The target is a DUF3846 domain-containing protein from Lachnospiraceae.

Target sequence: MAKTIKVTTDNKISIVDVRFGDYKAVQAAIGGMIEPVKTQRMWDYFHRPMLMLVDEEGHIKRLPLNRTGSWMYGADKHGCPIAGDFILAVPTHEDFAAPPVAELESIKARLILDFDLEEVADNE

Starting minibinder sequence: SNRRERRRERRRLFFEFMDLLDEYLELYRELLERSGGDDEIDEILRALQREVMGYYGSVIDDGDDLEAQAEANDWLEEQIERLRELLAQ

Modelled complex:
């Protein structure tokens, strides 16, 4: 069972268990069909390749907007926000995988400070 | 530095705009449901979201400063108050 960071539309952050080798488990973690999002802003922010995994149909479902994800996506420049929760992943040759577990606590701490997020219990 | 402070303030104003947009769309959805147009609500909300974000992008692109972004936030607050008045009827 791998671990990653989840950021919710009500601005909460946690480290969650996700079985990245099982697409249905990843879908369950985000609540829908997976859309991987990679932007230059995320590369600059994380200093490495990083993906947000989001619900492909978040807008169709009228999910609340995710301001952290929207900023990572660049919505302040192109006008297209992100709806729904997201989890972080790293790209692989043909797919995506969990970020290195050793990096997760420092990434979480940085995101809390930069995006005014509320830390909640991990593995919830 | 002054560059770091501008980045933080720009992000803060964007967060404020996003919170306001979420509230605006929620209120607009409530008005549409009162009108009974269930089959079209998703299309209307998506079009409205694009329109509000397009207005915001136009204001920011022209001004390119924090005042332009703050003005866009103020405009959206006015739209929210208008919707609240309509819902109170």
């Amino acid at each position: 069972m791998a671990k990653t960071i989840k950021v919710t539309t009500d601005n909460k952050i946690s480290i969650v268990d996700v079985r990245f080798g099982d697409y249905k488990a990843v879908q369950a973690a985000i609540g829908g069909m997976i859309e991987p999002v990679k932007t230059q802003r995320m590369w600059d922010y994380f200093h490495r390749p990083m993906l947000m995994l989001v619900d492909e149909e978040g807008h169709i479902k009228r999910l609340p907007l995710n301001r952290t994800g929207s900023w990572m996506y660049g919505a302040d420049k192109h006008g297209c926000p992100i709806a729904g929760d997201f989890i972080l992943a790293v790209p692989t040759h043909e797919d995506f995988a969990a970020p290195p577990v050793a990096e997760l606590e420092s990434i979480k701490a940085r995101l809390i400070l930069d995006f005014d997020l509320e830390e909640v219990a991990d593995n919830e | 530095s002054n560059r770091r402070e501008r980045r933080r303030e720009r992000r803060r104003l964007f967060f404020e705009f996003m919170d306001l947009l979420d509230e605006y769309l929620e209120l607009y959805r409530e008005l549409l449901e009162r009108s009974g147009g269930d089959d079209e609500i998703d299309e209307i909300l998506r079009a409205l979201q694009r329109e509000v974000m397009g207005y915001y992008g136009s204001v920011i692109d022209d001004g390119d400063d924090l005042e332009a972004q703050a003005e866009a936030n103020d405009w959206l607050e006015e739209q929210i108050e208008r919707l609240r008045e309509l819902l109170a009827q």

Every structure and binding effect described here is computed, not measured.

## Position 29

The first variant puts tyrosine in place of the binder's Arg29, which is expected to enhance affinity. Both side chains rest against target Arg62 from the first helix. The aromatic ring probably preserves that contact without bringing two positive charges together. This variant becomes the working design.

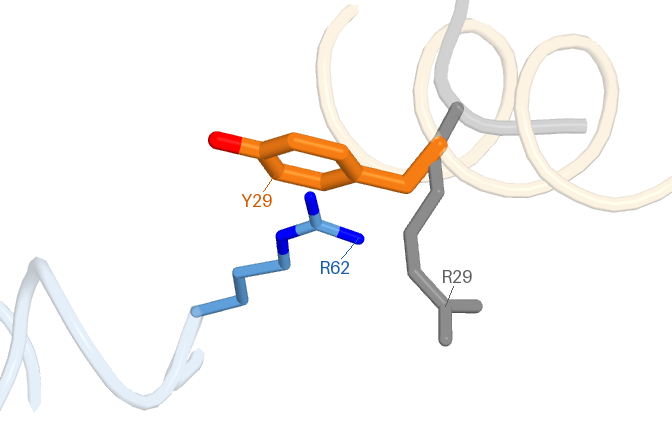
Tyrosine (new side chain, orange) replaces Arg29 (old side chain, gray) beside Arg62 (target, blue). These views use one predicted model apiece and draw its polar contacts as dashes; some don't hold up in repeat predictions, and the text doesn't count them.

## Position 14

Glutamate in place of binder Phe14 is expected to reduce affinity sharply. The phenylalanine lies against target Ser70, Trp71, Ala75 and Asp76, whereas the variant cannot be placed reliably on the target. Losing the ring and introducing a negative charge near Asp76 could both contribute. Phe14 stays.

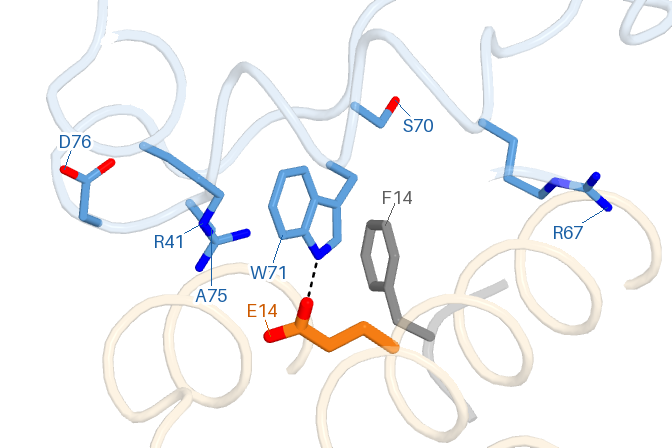
Glutamate in place of Phe14, with target Ser70, Trp71, Ala75 and Asp76.

## Positions 14 and 60

With valine in place of both Phe14 and Ile60 in the binder, a large reduction in affinity is expected. Ile60, on the second helix, normally touches target Lys77, His78 and Gly79. The variant's position is uncertain. Smaller side chains may leave gaps at both sites, though their effects cannot be separated. Neither replacement is kept.

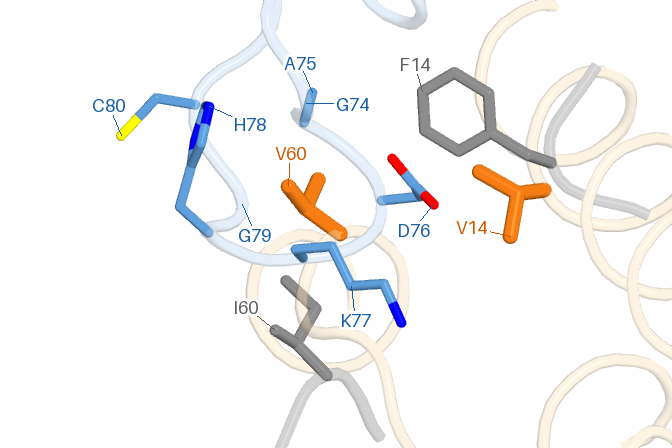
Valines replacing Phe14 and Ile60, overlaid on the earlier pose near target residues Gly74 through Cys80.

## Position 29 again

Threonine in place of binder Tyr29 is expected to reduce affinity. Its short side chain only grazes target Arg62. Removing the original positive charge therefore seems insufficient: the position apparently also needs reach and a broad surface. Tyrosine remains.

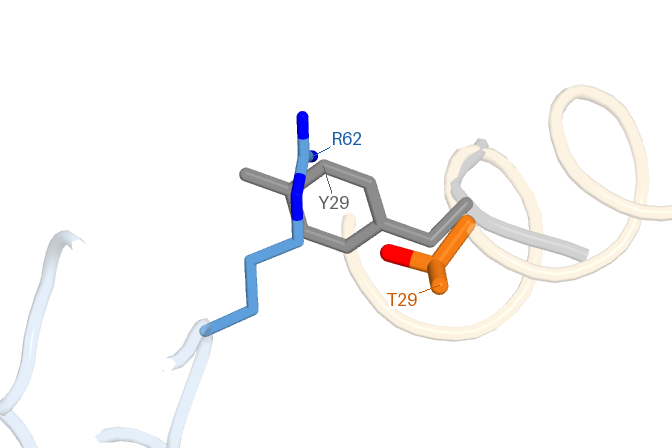
Threonine in place of Tyr29, beside target Arg62.

## Positions 21 and 29

Placing arginine at both Leu21 and Tyr29 of the binder is expected to reduce affinity greatly. No dependable arrangement of the complex emerges. Arg29 undoes the earlier gain beside target Arg62, while Arg21 puts a charge where leucine met target Leu65. The starting design tolerated Arg29, so Arg21 plausibly adds to the damage. Both are discarded.

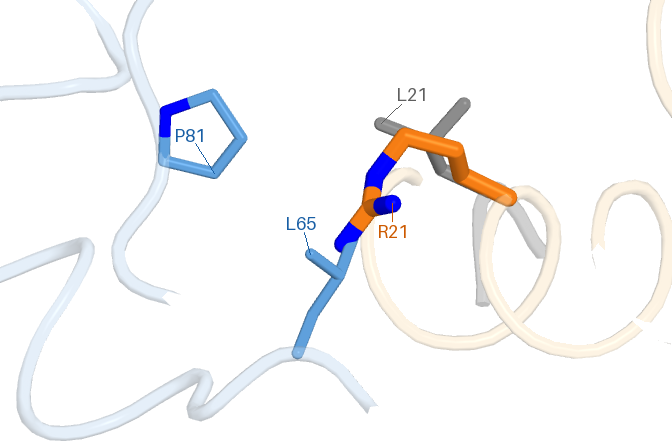
Arginine in place of Leu21, overlaid on the earlier pose with target Leu65 and Pro81.

## Positions 14 and 56

Leucine stands in place of both Phe14 and Tyr56 in the binder, and expected affinity falls steeply. Tyr56 ordinarily hydrogen-bonds to the backbone of target Ala75 and touches Gly79. Leucine offers neither a hydroxyl nor a flat ring, and the variant has no trustworthy placement. Either loss could be responsible, so both aromatics stay.

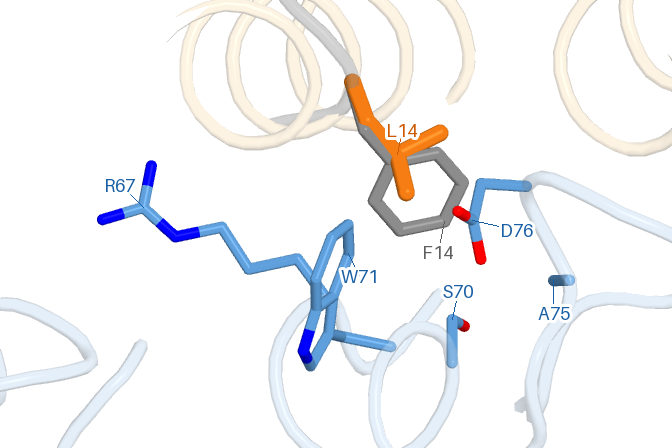
Leucine in place of Phe14, overlaid on the earlier pose with target Ser70, Trp71, Ala75 and Asp76.

## Positions 11 and 15

Glutamate in place of both binder Arg11 and Phe15 is expected to reduce affinity. Position 11 loses its contact with target Trp71. Glu15 forms a salt bridge with target Arg67 but gives up phenylalanine's packing against Arg67 and Phe115. The binder shifts, and its Phe14 leaves target Ala75. The new charge pair apparently cannot repay the lost packing, and the working design stands.

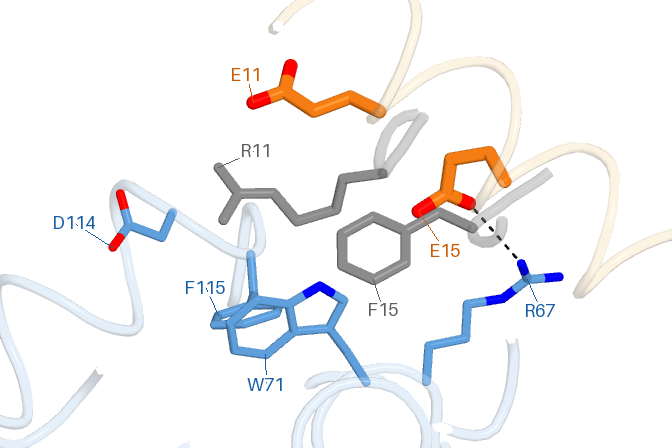
Glutamates replacing Arg11 and Phe15, with target Arg67, Trp71, Asp114 and Phe115.

## Positions 15 and 69

The binder next takes leucine in place of Phe15 and tyrosine in place of Gln69, a pair expected to enhance affinity greatly. Leu15 retains the contacts with target Arg67 and Phe115, and binder Asp19 now nestles against Arg67. On the third helix, Tyr69 hydrogen-bonds to the backbone of target Asp76, where glutamine made no lasting contact. A better fit, a new anchor or both may explain the gain. Both replacements enter the working design.

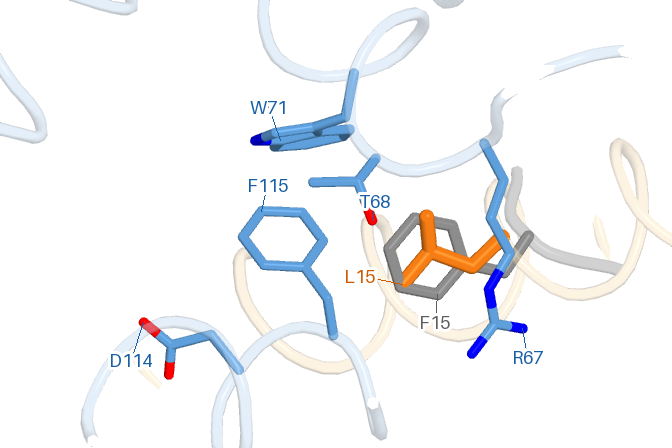
Leucine in place of Phe15, with target Arg67, Trp71 and Phe115.

## Position 17

Tryptophan in place of binder Phe17 is expected to leave affinity essentially unchanged. Neither ring engages the target consistently, so the added bulk probably has nothing to grip. Phe17 is retained.

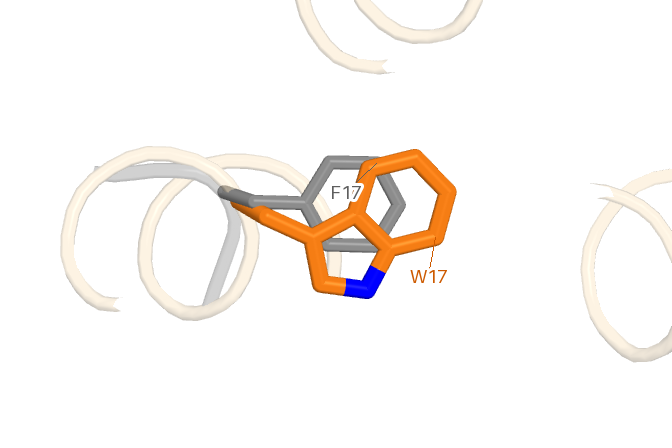
Tryptophan in place of Phe17, with no target residue close enough to show.

## Position 22

Little change in affinity is expected from glutamine in place of binder Asp22. Both touch target Pro64 and hydrogen-bond to the backbone of Leu65, suggesting that this bond needs a polar group but no charge. Asp22 stays.

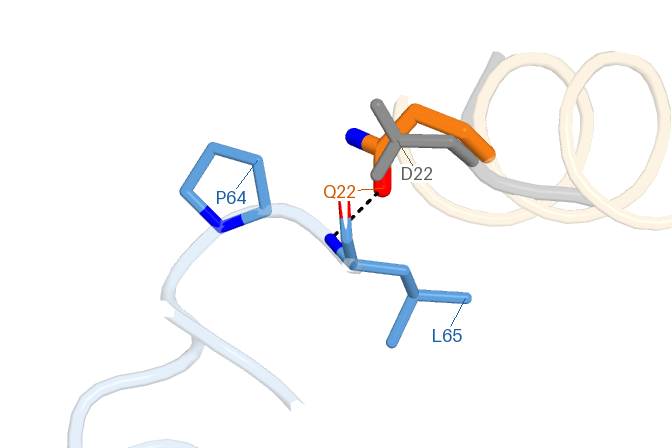
Glutamine in place of Asp22, beside target Pro64 and Leu65.

## Position 10

With lysine in place of binder Arg10, expected affinity is about the same. Arginine forms a salt bridge with target Asp76 but also approaches the positive Arg41 and Lys77. Lysine merely brushes Asp76, so attraction and repulsion may be lost together. The replacement is not adopted.

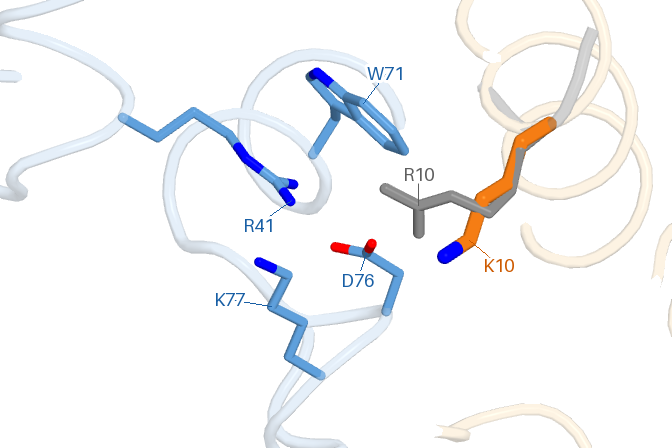
Lysine in place of Arg10, with target Arg41, Asp76 and Lys77.

## Positions 15 and 19

Glutamine in place of binder Leu15, together with asparagine in place of Asp19, is expected to reduce affinity severely. The variant finds no convincing position on the target. One replacement makes the contact with target Arg67 and Phe115 polar, while the other removes the charge that pairs with Arg67. Their shares are unknown, and neither is kept.

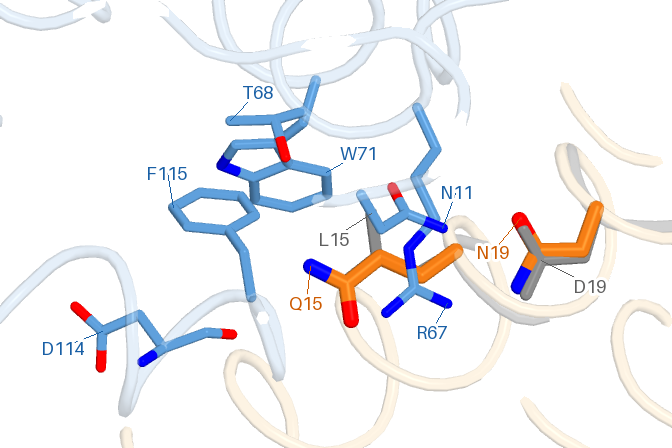
Glutamine replacing Leu15 and asparagine replacing Asp19, overlaid on the earlier pose with target Arg67 and Phe115.

## Position 60

Leucine in place of binder Ile60 has no appreciable expected effect on affinity. It keeps the contact with target Lys77 and adds one with Asp76. These equally sized nonpolar side chains seem interchangeable here, and Ile60 remains.

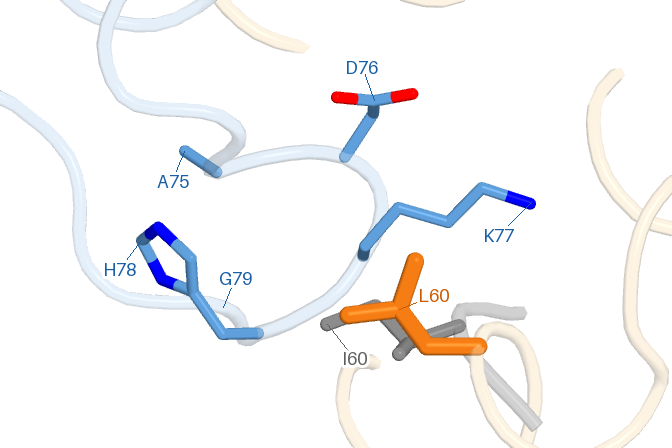
Leucine in place of Ile60, near target Asp76 and Lys77.

## Position 57

Threonine in place of binder Gly57 is expected to enhance affinity. Glycine has no side chain, whereas threonine reaches from the second helix to target Lys77, plausibly filling a gap. Elsewhere, binder Asp42 gains a salt bridge with target Arg62, while binder Arg10 loses both its bridge to Asp76 and its unfavorable approach to Lys77. The benefit may thus be partly indirect. Thr57 joins the working design.

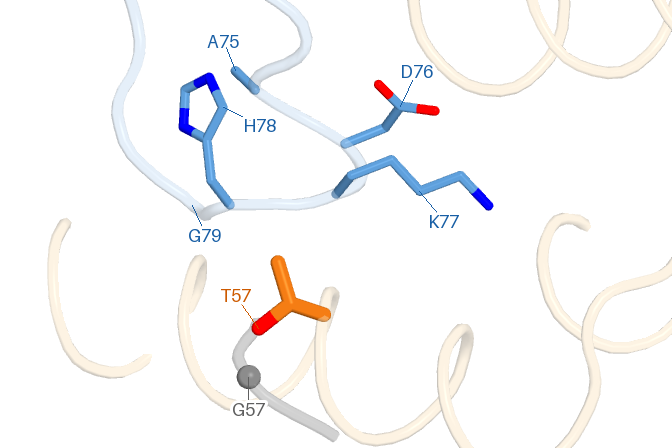
Threonine in place of Gly57, beside target residues Ala75 through Gly79.

## Positions 17 and 79

Combining tryptophan in place of binder Phe17 with glutamate in place of Gln79 is expected to reduce affinity. Neither position holds a steady target contact before or after, so direct contacts offer no explanation. Binder Asp42 does lose its bridge to target Arg62. Trp17 alone was neutral in an earlier design, which tentatively implicates Glu79. Both are dropped.

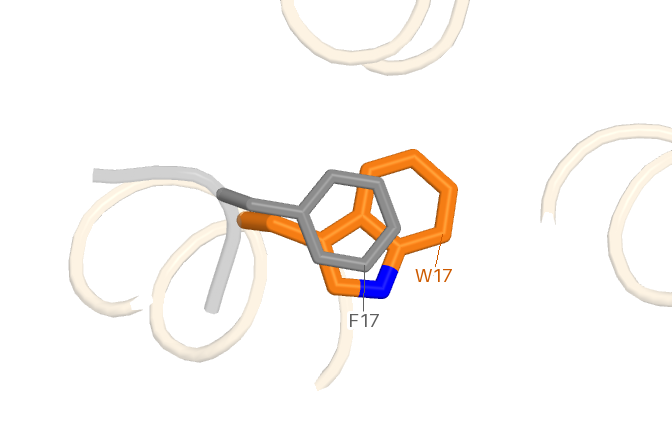
Tryptophan in place of Phe17, with no target residue near enough to draw.

## Position 65

A reduction in affinity is expected with threonine in place of Asp65, in a binder loop. Neither residue makes lasting contact with the target, leaving the cause unclear. The bridge from binder Asp42 to target Arg62 again disappears, perhaps through an indirect change in geometry. Asp65 stays.

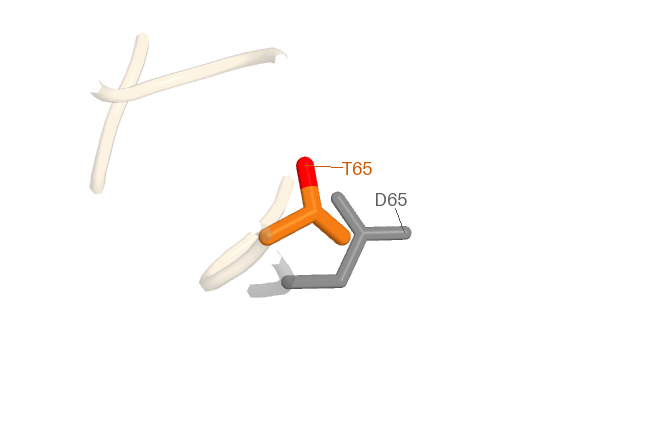
Threonine in place of Asp65, with no target residue in range.

## Position 53

Isoleucine in place of binder Met53 is expected to reduce affinity. Methionine extends from the second helix to target Ala75 and Gly79, and the shorter, branched isoleucine apparently cannot follow. The binder shifts, its Tyr56 leaving target Asp76 and its Asp42 leaving Arg62. Met53 is retained.

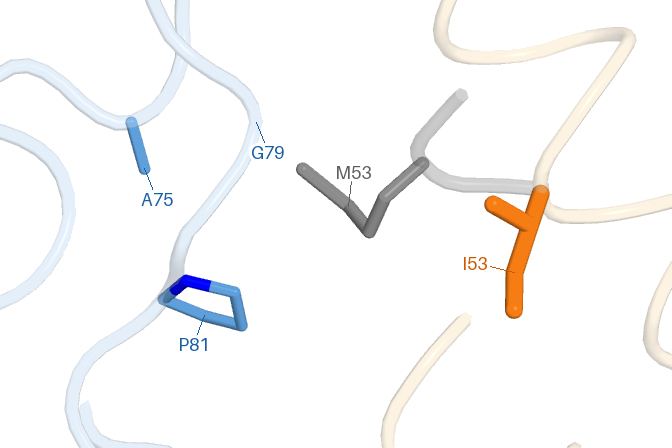
Isoleucine in place of Met53, with target Ala75, Gly79 and Pro81.

## Positions 7 and 11

Lysine in place of binder Arg7 and isoleucine in place of Arg11 are together expected to reduce affinity. Arg7 only skims the target, and Lys7 makes no steady contact. Ile11 still meets target Trp71 and Phe115 but cannot form arginine's salt bridge with Asp114. That loss is a likely contributor, although it is not isolated and binder Asp42 also releases target Arg62. Both arginines stay.

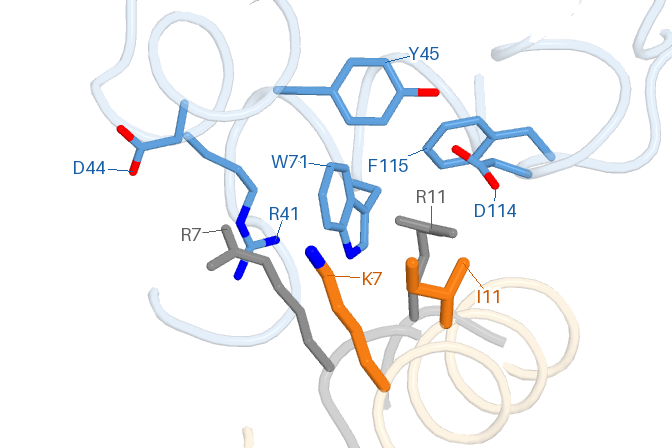
Lysine replacing Arg7 and isoleucine replacing Arg11, with target Arg41, Trp71, Asp114 and Phe115.

## The resulting design

The best design carries Leu15, Tyr29, Thr57 and Tyr69. Its interface is confidently modelled, and its expected affinity is far greater than that of the starting design.

Final sequence: SNRRERRRERRRLFLEFMDLLDEYLELYYELLERSGGDDEIDEILRALQREVMGYYTSVIDDGDDLEAYAEANDWLEEQIERLRELLAQ

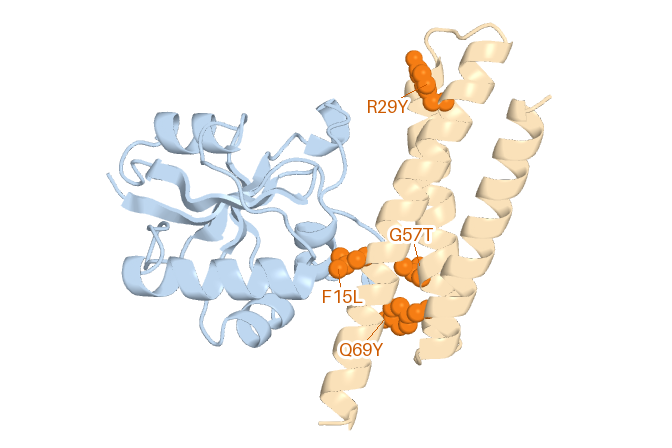
The final complex, with the target pale blue, the binder pale orange and the changed side chains as orange spheres.

## What the target favors

The predictions favor a nonpolar center on the binder's first helix: Phe14 against target Ser70, Trp71, Ala75 and Asp76, with Leu15 and Met18 alongside target Arg67. Complementary charges surround it, pairing binder Arg11 with target Asp114, binder Asp19 with target Arg67, and binder Asp42 with target Arg62. Tyrosine is preferred at binder position 29, although it is not among the final model's steady contacts.

Along target Ala75 to Gly79, the predictions favor the binder's long Met53, aromatic Tyr56, compact Thr57 and hydrogen-bonding Tyr69, whose benefit is seen only together with Leu15. Binder positions 10, 17, 22 and 60 tolerate the similar side chains tried.

The changes to avoid, several judged only in pairs, are shrinking or charging binder Phe14, making positions 15 or 21 polar, shortening Tyr29 or Met53, and removing the charges of Arg11 or Asp19. Even residues without target contacts, such as binder Asp65, cannot be assumed free to change.